# A helical minibinder against the antidote protein VapI

The starting design is a 69-residue minibinder that lays its first helix against bacterial VapI, a plasmid maintenance antidote protein with an XRE-type helix-turn-helix domain.

Target sequence: MITKRRPRHPGALIKRQYLEPLGMTITELGDVLGVSRKTVSELVNEQAGVSPLMAIRLAKAFQTSPELWLNLQQKYDLWNAVQESESLNDISPVNLQTC

Starting design: SEREKKLIKGAISIEIELYADDAEKLEKYLKSKEKIFETNDDLQELLEEGKALVAKIKKAEEEEEEENQ

The predicted pose of the binder on its target:
């Protein structure tokens, strides 16, 4: 797996690929999603992640799967966790030595 | 419509980002959308970007394998 590229935050992708091309404001997206402007602002400014409920809202709004948004969030989170995990290299698989 | 095209373009761009480090999945995804690319001339640039990214990923995978010899 090539994991050397930092994934973009899902909110940054929403801003770049939907808000900007459509000329849609943060306020308008909040109205579409049924959430506050503050909630959308935190998402697109990478201050909040995509929860499962938010993934469903985004999927309905943009006609995608909810899994798209959850997978994007997971990839972002996993990449960051891997950068912090160098101290965890000592973990061994379970049951390798039971014979 | 133009708004529909922008939504489609946005969805494809985001899927390309999702698969940006997995050449097999990205290539499979682009193939699955082939009909959309054929019927939407505006999306040809996006298709070419996806293909270039597949090639970039495969080259990087080959270079890593050589370094690990």
């Amino acid at each position: 797996m090539i994991t050397k590229r930092r994934p973009r935050h899902p909110g940054a992708l929403i801003k770049r690929q939907y808000l900007e091309p459509l000329g849609m404001t943060i306020t308008e997206l909040g109205d579409v999603l049924g959430v506050s402007r503050k909630t959308v602002s935190e998402l697109v400014n990478e201050q909040a992640g995509v929860s499962p409920l938010m993934a469903i809202r985004l999927a309905k709004a943009f006609q995608t799967s909810p899994e798209l948004w959850l997978n994007l969030q997971q990839k972002y989170d996993l990449w960051n966790a891997v950068q912090e995990s160098e101290s965890l290299n000592d973990i061994s698989p379970v049951n390798l030595q039971t014979c | 419509s133009e708004r529909e095209k922008k939504l489609i373009k946005g969805a494809i761009s985001i899927e390309i980002e999702l698969y940006a480090d997995d050449a097999e999945k990205l290539e499979k995804y682009l193939k699955s959308k082939e009909k959309i690319f054929e019927t939407n001339d505006d999306l040809q640039e996006l298709l070419e970007e996806g293909k270039a990214l597949v090639a970039k990923i495969k080259k990087a995978e080959e270079e890593e394998e050589e370094e690990n010899q």

On the binder's first helix, Ile14 sits among target Leu13, Gln17, Tyr18, Leu68 and Trp69, and Leu18 lies against target Leu68, Asn71 and Leu72. Binder Lys6, Ala11 and Ser13 add hydrogen bonds, while Glu17 and Asp21 form salt bridges with target Arg5 and Lys75, respectively. The binder's third helix reaches target Ile2 and Lys4.

All structures and effects here come from comparing computationally predicted interfaces, and none is measured. Each round mutates the best design so far.

## Contacts along the first and third helices

Round 1 makes E15F+Y19Q+E64D, and the modelled interaction gets weaker. Beforehand, binder Glu15 rests on target Leu68, Tyr19 grazes target Lys75, and Glu64 pairs with target Lys4. The variant cannot be placed reliably, so the loss cannot be traced to any one contact.

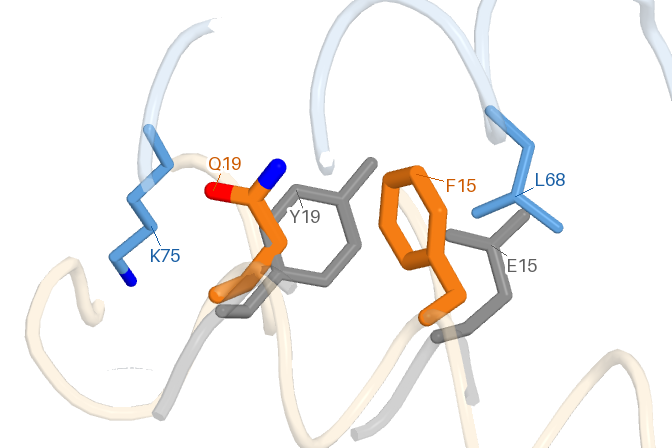
E15F and Y19Q beside target Leu68 and Lys75, with old side chains in gray, new ones in orange and target residues in blue. These views use one predicted model apiece and draw its polar contacts as dashes; some don't hold up in repeat predictions, and the text doesn't count them.

In round 2, I14V leaves the modelled interaction about the same. The smaller valine keeps target Leu13, Gln17, Leu68 and Trp69 and exchanges Tyr18 for Leu72. This largely hydrophobic patch seems to allow some variation in shape. The binder keeps Ile14.

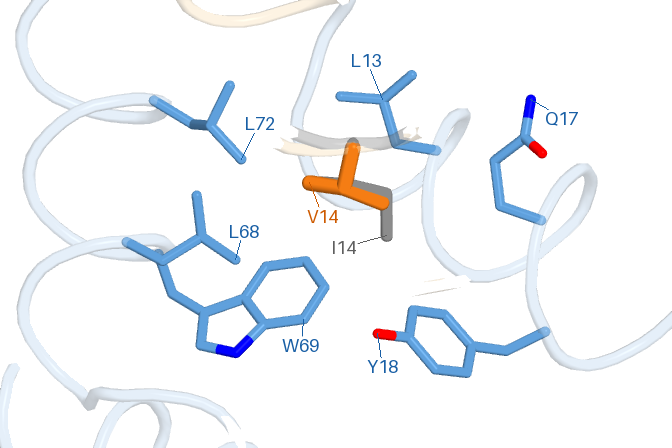
I14V among target Leu13, Gln17, Tyr18, Leu68, Trp69 and Leu72.

Round 3 tries E61K, which the calculation neither favors nor disfavors. Binder Glu61 touches target Ile2, whereas the lysine finds no lasting partner, suggesting that this contact contributes little.

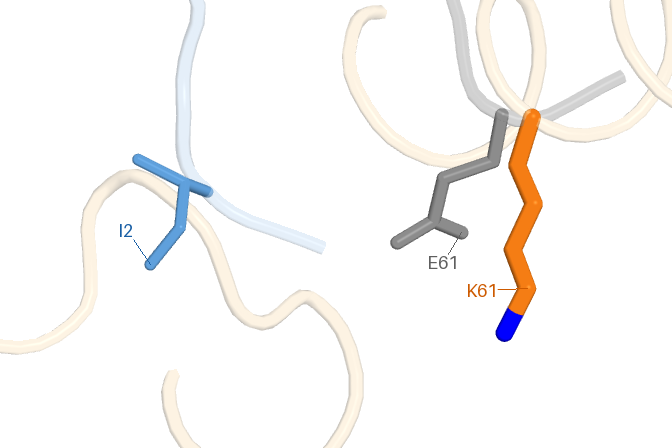
E61K near target Ile2.

With E17D+L18Y+D21G in round 4, the design is expected to be a much weaker binder. The original residues supply the salt bridges to target Arg5 and Lys75 and the leucine packing between them. No dependable binding position emerges, perhaps because a whole stretch of interface changes at once.

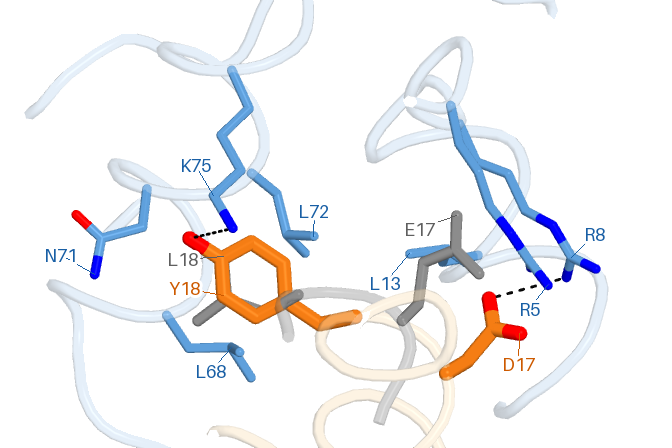
L18Y and E17D with target Arg5, Arg8, Leu13, Leu68, Asn71, Leu72 and Lys75.

Round 5, K6M+L18A, is disfavored by the calculation. Binder Met6 lies against target Pro21 and Leu22 but lacks the lysine's hydrogen bond to the Pro21 backbone. Binder Ala18 keeps target Leu72 and its backbone hydrogen bond to Lys75, but no longer reaches Leu68 or Asn71. The salt bridge from binder Glu17 to target Arg5 also disappears. Either mutation could account for the decline.

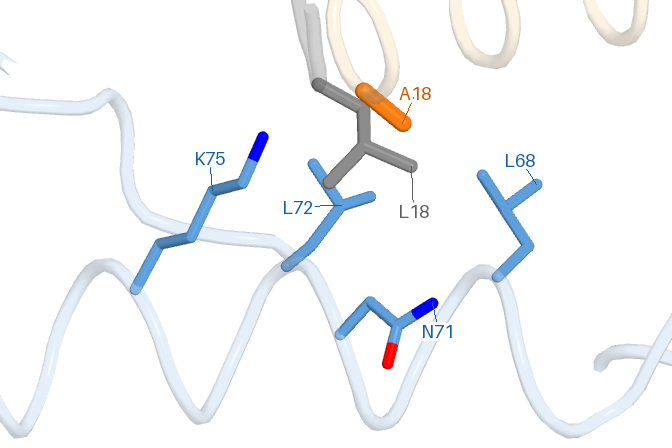
L18A facing target Leu68, Asn71, Leu72 and Lys75.

## Around target Tyr18 and the hydrophobic patch

Round 6 combines S13A+I14L+I57N, with no clear change in the modelled interaction. Binder Ala13 lacks the serine's hydrogen bond to target Gln17, Leu14 trades target Gln17 for Leu72, and Asn57 lets go of target Ile2. Elsewhere, binder Leu7 gains target Gln63 and binder Glu17 gains target Leu72 and Lys75, while binder Leu18 loses target Leu68. These shifts may cancel, and the starting design remains the best so far.

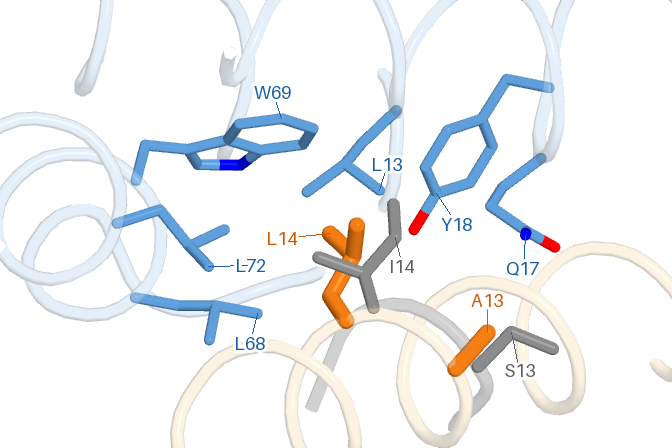
I14L and S13A against target Leu13, Gln17, Tyr18, Leu68, Trp69 and Leu72.

Round 7 makes A11N+E17D, and the modelled interaction gets stronger. Binder Ala11 hydrogen-bonds to target Tyr18 through its backbone, whereas Asn11 bonds to Tyr18, rests against it and also bonds to the backbone of target Phe62. The shorter Asp17 keeps target Leu13 but loses Arg8 and the Arg5 salt bridge. An amide can both donate and accept hydrogen bonds, which plausibly suits this site, although the round does not separate the two mutations. Both are carried forward.

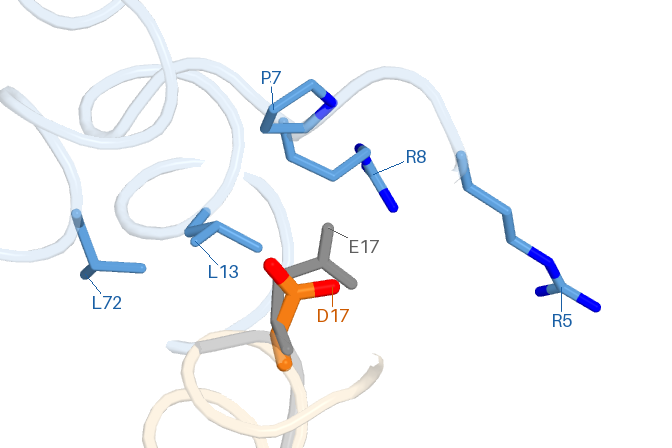
E17D with target Arg5, Pro7, Arg8, Leu13 and Leu72.

S13A+I14A, in round 8, is expected to give a weaker binder. Binder position 13 still touches target Gln17, but Ala14 retains only target Leu68 from the isoleucine's broad patch. New backbone hydrogen bonds run from binder Gly10 and Asn11 to target Tyr18, while binder Lys6 loses target Leu22. A methyl group is probably too small to cover the patch, though I14A is not tested alone.

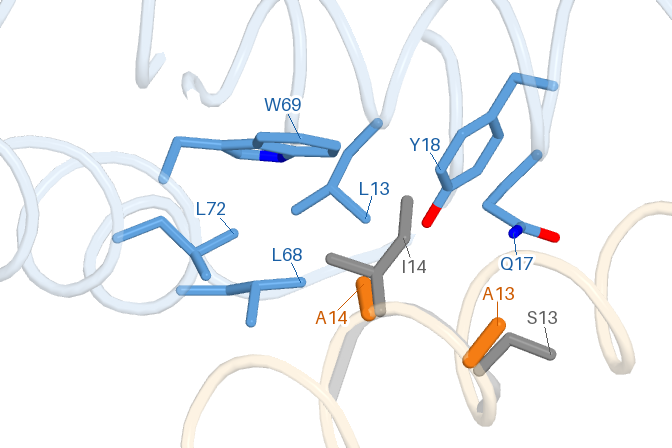
I14A and S13A opposite target Leu13, Gln17, Tyr18, Leu68, Trp69 and Leu72.

Round 9 tries N11D, which the calculation strongly disfavors. The variant has no trustworthy placement, so the explanation rests on the old contacts. Aspartate is about the size of asparagine but cannot donate a side-chain hydrogen bond to the backbone of target Phe62. It would also bring a charge against target Tyr18, where shedding water is likely to be costly.

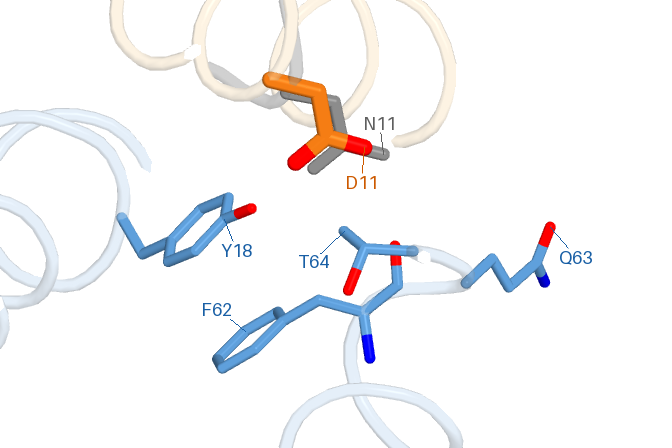
N11D laid onto the earlier design's pose, with target Tyr18, Phe62, Gln63 and Thr64.

In round 10, I14P+E15H weakens the modelled interaction. Binder Pro14 keeps only target Leu68, which His15 touches just as the glutamate does, and binder Gly10 gains a backbone hydrogen bond to target Tyr18. Lost packing and proline's tendency to distort a helix are plausible causes, while the histidine's own effect is unresolved.

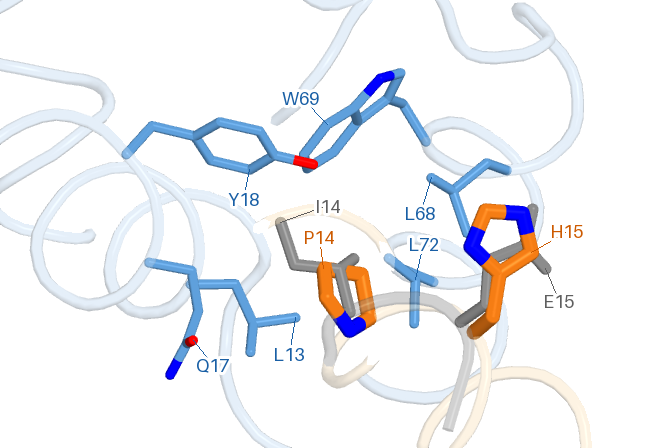
I14P and E15H with target Leu13, Gln17, Tyr18, Leu68, Trp69 and Leu72.

Round 11 applies I14P+D17E+E64A, and the result is expected to be a far weaker binder. In the best design so far, Ile14 covers the hydrophobic patch, Asp17 touches target Leu13, and Glu64 no longer has a steady partner. Proline is again a suspect, but the predicted complex is too uncertain to show what changes.

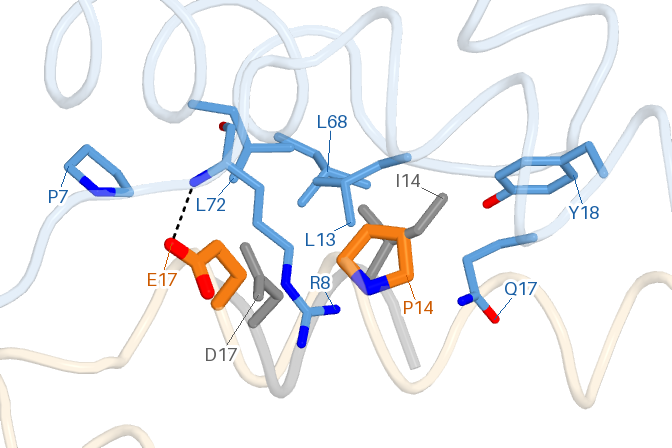
I14P and D17E near target Arg8, Leu13, Gln17, Tyr18, Leu68 and Leu72.

G10I, in round 12, makes the modelled interaction much weaker. Binder Gly10 only brushes target Gln17 and Tyr18, yet with isoleucine there the model finds no convincing arrangement. The helix probably passes too close to the target to fit a bulky, branched side chain. A residue with little contact can matter for the room it leaves.

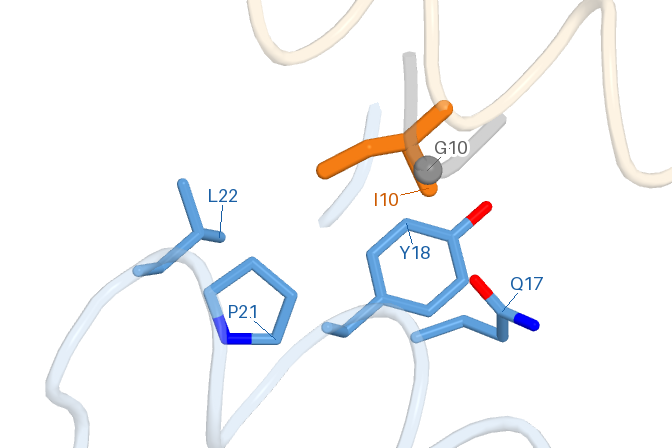
G10I beside target Gln17, Tyr18, Pro21 and Leu22.

## The outer helices and the target's basic edge

Round 13 makes S32E+E62A+E64A, and the calculation shows no real preference. These binder positions lie on the second and third helices and have no persistent target contact before or after, which fits the result.

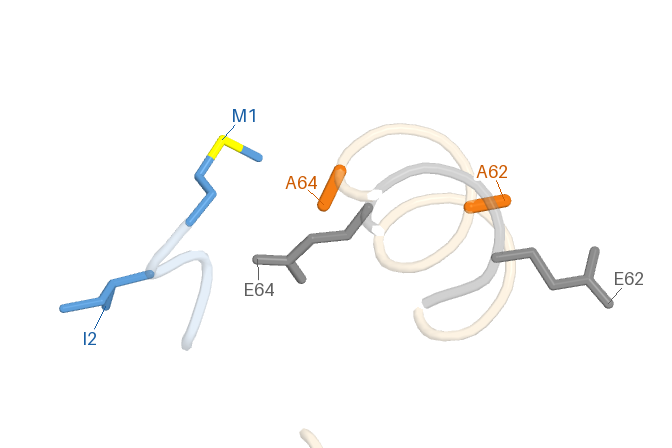
E64A and E62A with target Met1 and Ile2.

Round 14 takes E64A alone, and the modelled interaction holds level. Neither side chain engages the target steadily. The starting design's salt bridge to target Lys4 is already absent, so there appears to be little to lose.

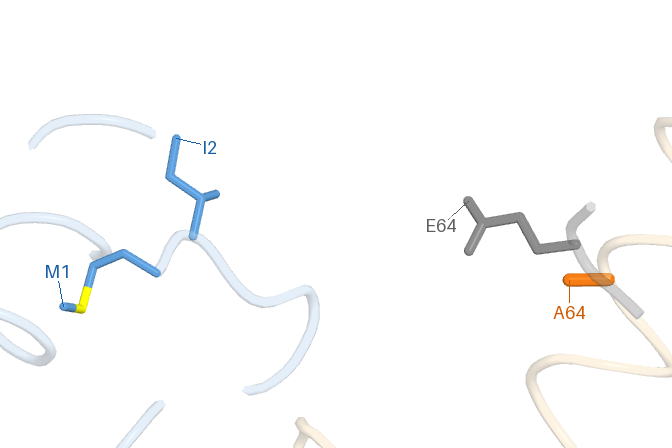
E64A with target Met1 and Ile2.

R3M+L18A+D21F, in round 15, is heavily disfavored by the calculation. Before mutation, binder Arg3 leans on target Leu22, Leu18 covers target Leu68, Asn71 and Leu72, and Asp21 pairs with target Lys75. The new contacts cannot be read with confidence. As in round 4, positions 18 and 21 change together, which suggests that this stretch matters without singling out either residue.

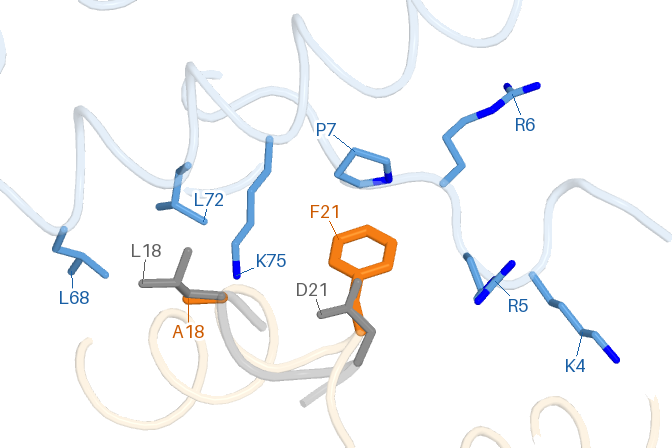
L18A and D21F with target Lys4 through Pro7, Leu68, Leu72 and Lys75.

After D17I+I57L+E61V in round 16, the design is expected to bind about as well as before. Binder Ile17 touches target Leu13 as the aspartate does, and positions 57 and 61 still lack steady partners. Binder Leu18 gains packing with target Lys75, while Ser13 loses target Gln17. A charge at position 17 seems dispensable, and the round 7 design remains the best so far.

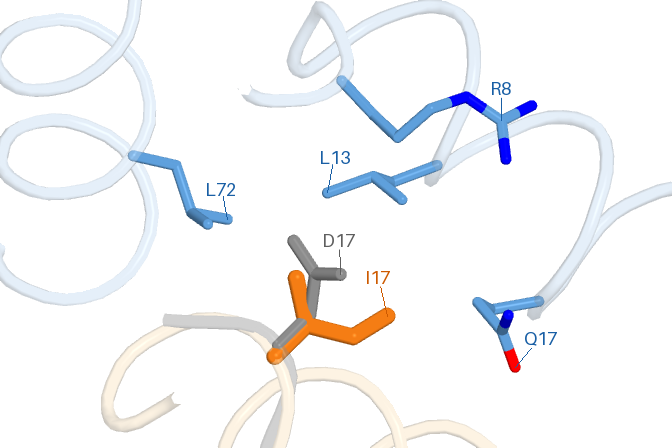
D17I among target Arg8, Leu13, Gln17 and Leu72.

## Beside target Leu68 and Phe62

Round 17 tries E15V, which the calculation favors. Both side chains rest on target Leu68, so the contacts alone do not explain the gain. An uncharged residue may simply be a better neighbor for leucine than a carboxylate is. Val15 is carried forward.

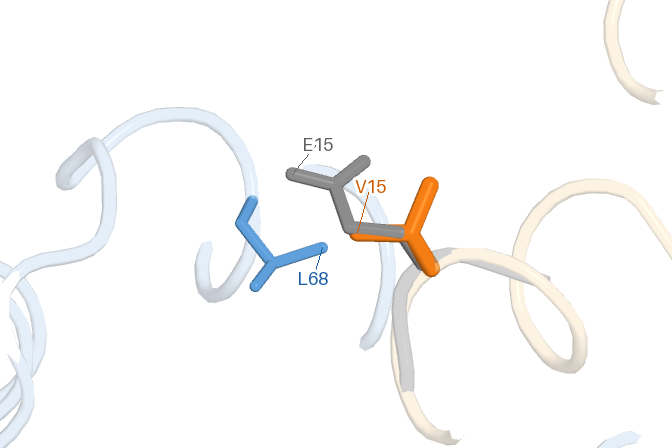
E15V beside target Leu68.

With L7I+V15H+E34R in round 18, the modelled interaction gets stronger. Binder Ile7 keeps the leucine's contact with target Phe62 and trades Tyr18 for Leu22, a suitable partner for a hydrophobic side chain. Binder His15 stays on target Leu68, and position 34, on the second helix, has no lasting contact in either form. The gain cannot be assigned to one mutation, and all three are kept.

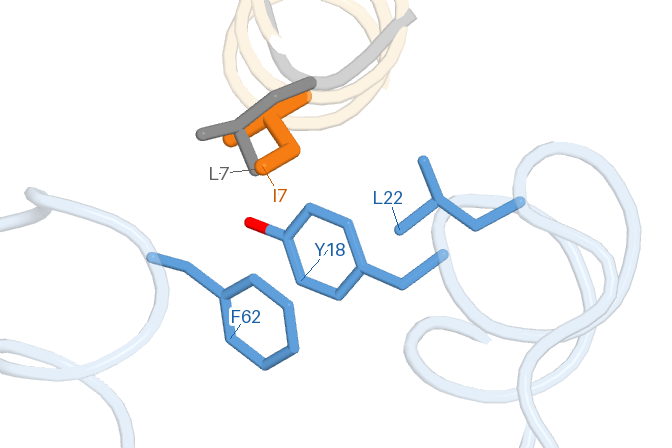
L7I with target Tyr18, Leu22 and Phe62.

## The interface as a whole

The best design overall comes from round 18. It differs from the start by L7I+A11N+E15H+E17D+E34R and is expected to be a much stronger binder, with a confidently predicted interface.

Final design: SEREKKIIKGNISIHIDLYADDAEKLEKYLKSKRKIFETNDDLQELLEEGKALVAKIKKAEEEEEEENQ

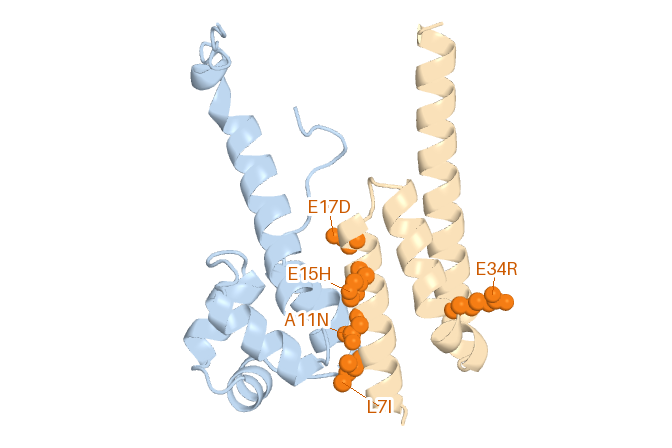
The whole final complex, with the target in pale blue, the binder in pale orange and side chains that differ from the start as orange spheres.

Against VapI, the predictions favor a binder whose first helix carries the interface. At its center, position 14 suits a branched hydrophobic side chain facing target Leu13, Tyr18, Leu68 and Trp69. Isoleucine and valine fare alike, as does leucine in combination with other mutations. Nearby, the calculation prefers glycine at binder position 10 and asparagine at 11, which hydrogen-bonds to target Tyr18 and the Phe62 backbone.

On one flank, the favored design sets Ile7 against target Leu22 and Phe62, and Lys6 against the target's Pro21 backbone. On the other, it keeps Leu18 on target Asn71 and Leu72, and Asp21 paired with target Lys75. Support for these choices comes only from combined mutations. Binder position 15 does better with valine than with glutamate and also accommodates histidine. Position 17 appears permissive, although Asp17 pairs with target Arg5 in the final model, and the positions sampled on the other helices seem to matter little.

The predictions argue most directly against a bulky residue such as isoleucine at binder position 10 and against aspartate at 11. They also disfavor every tested combination that puts alanine or proline at 14 or replaces the binder's Leu18 or Asp21.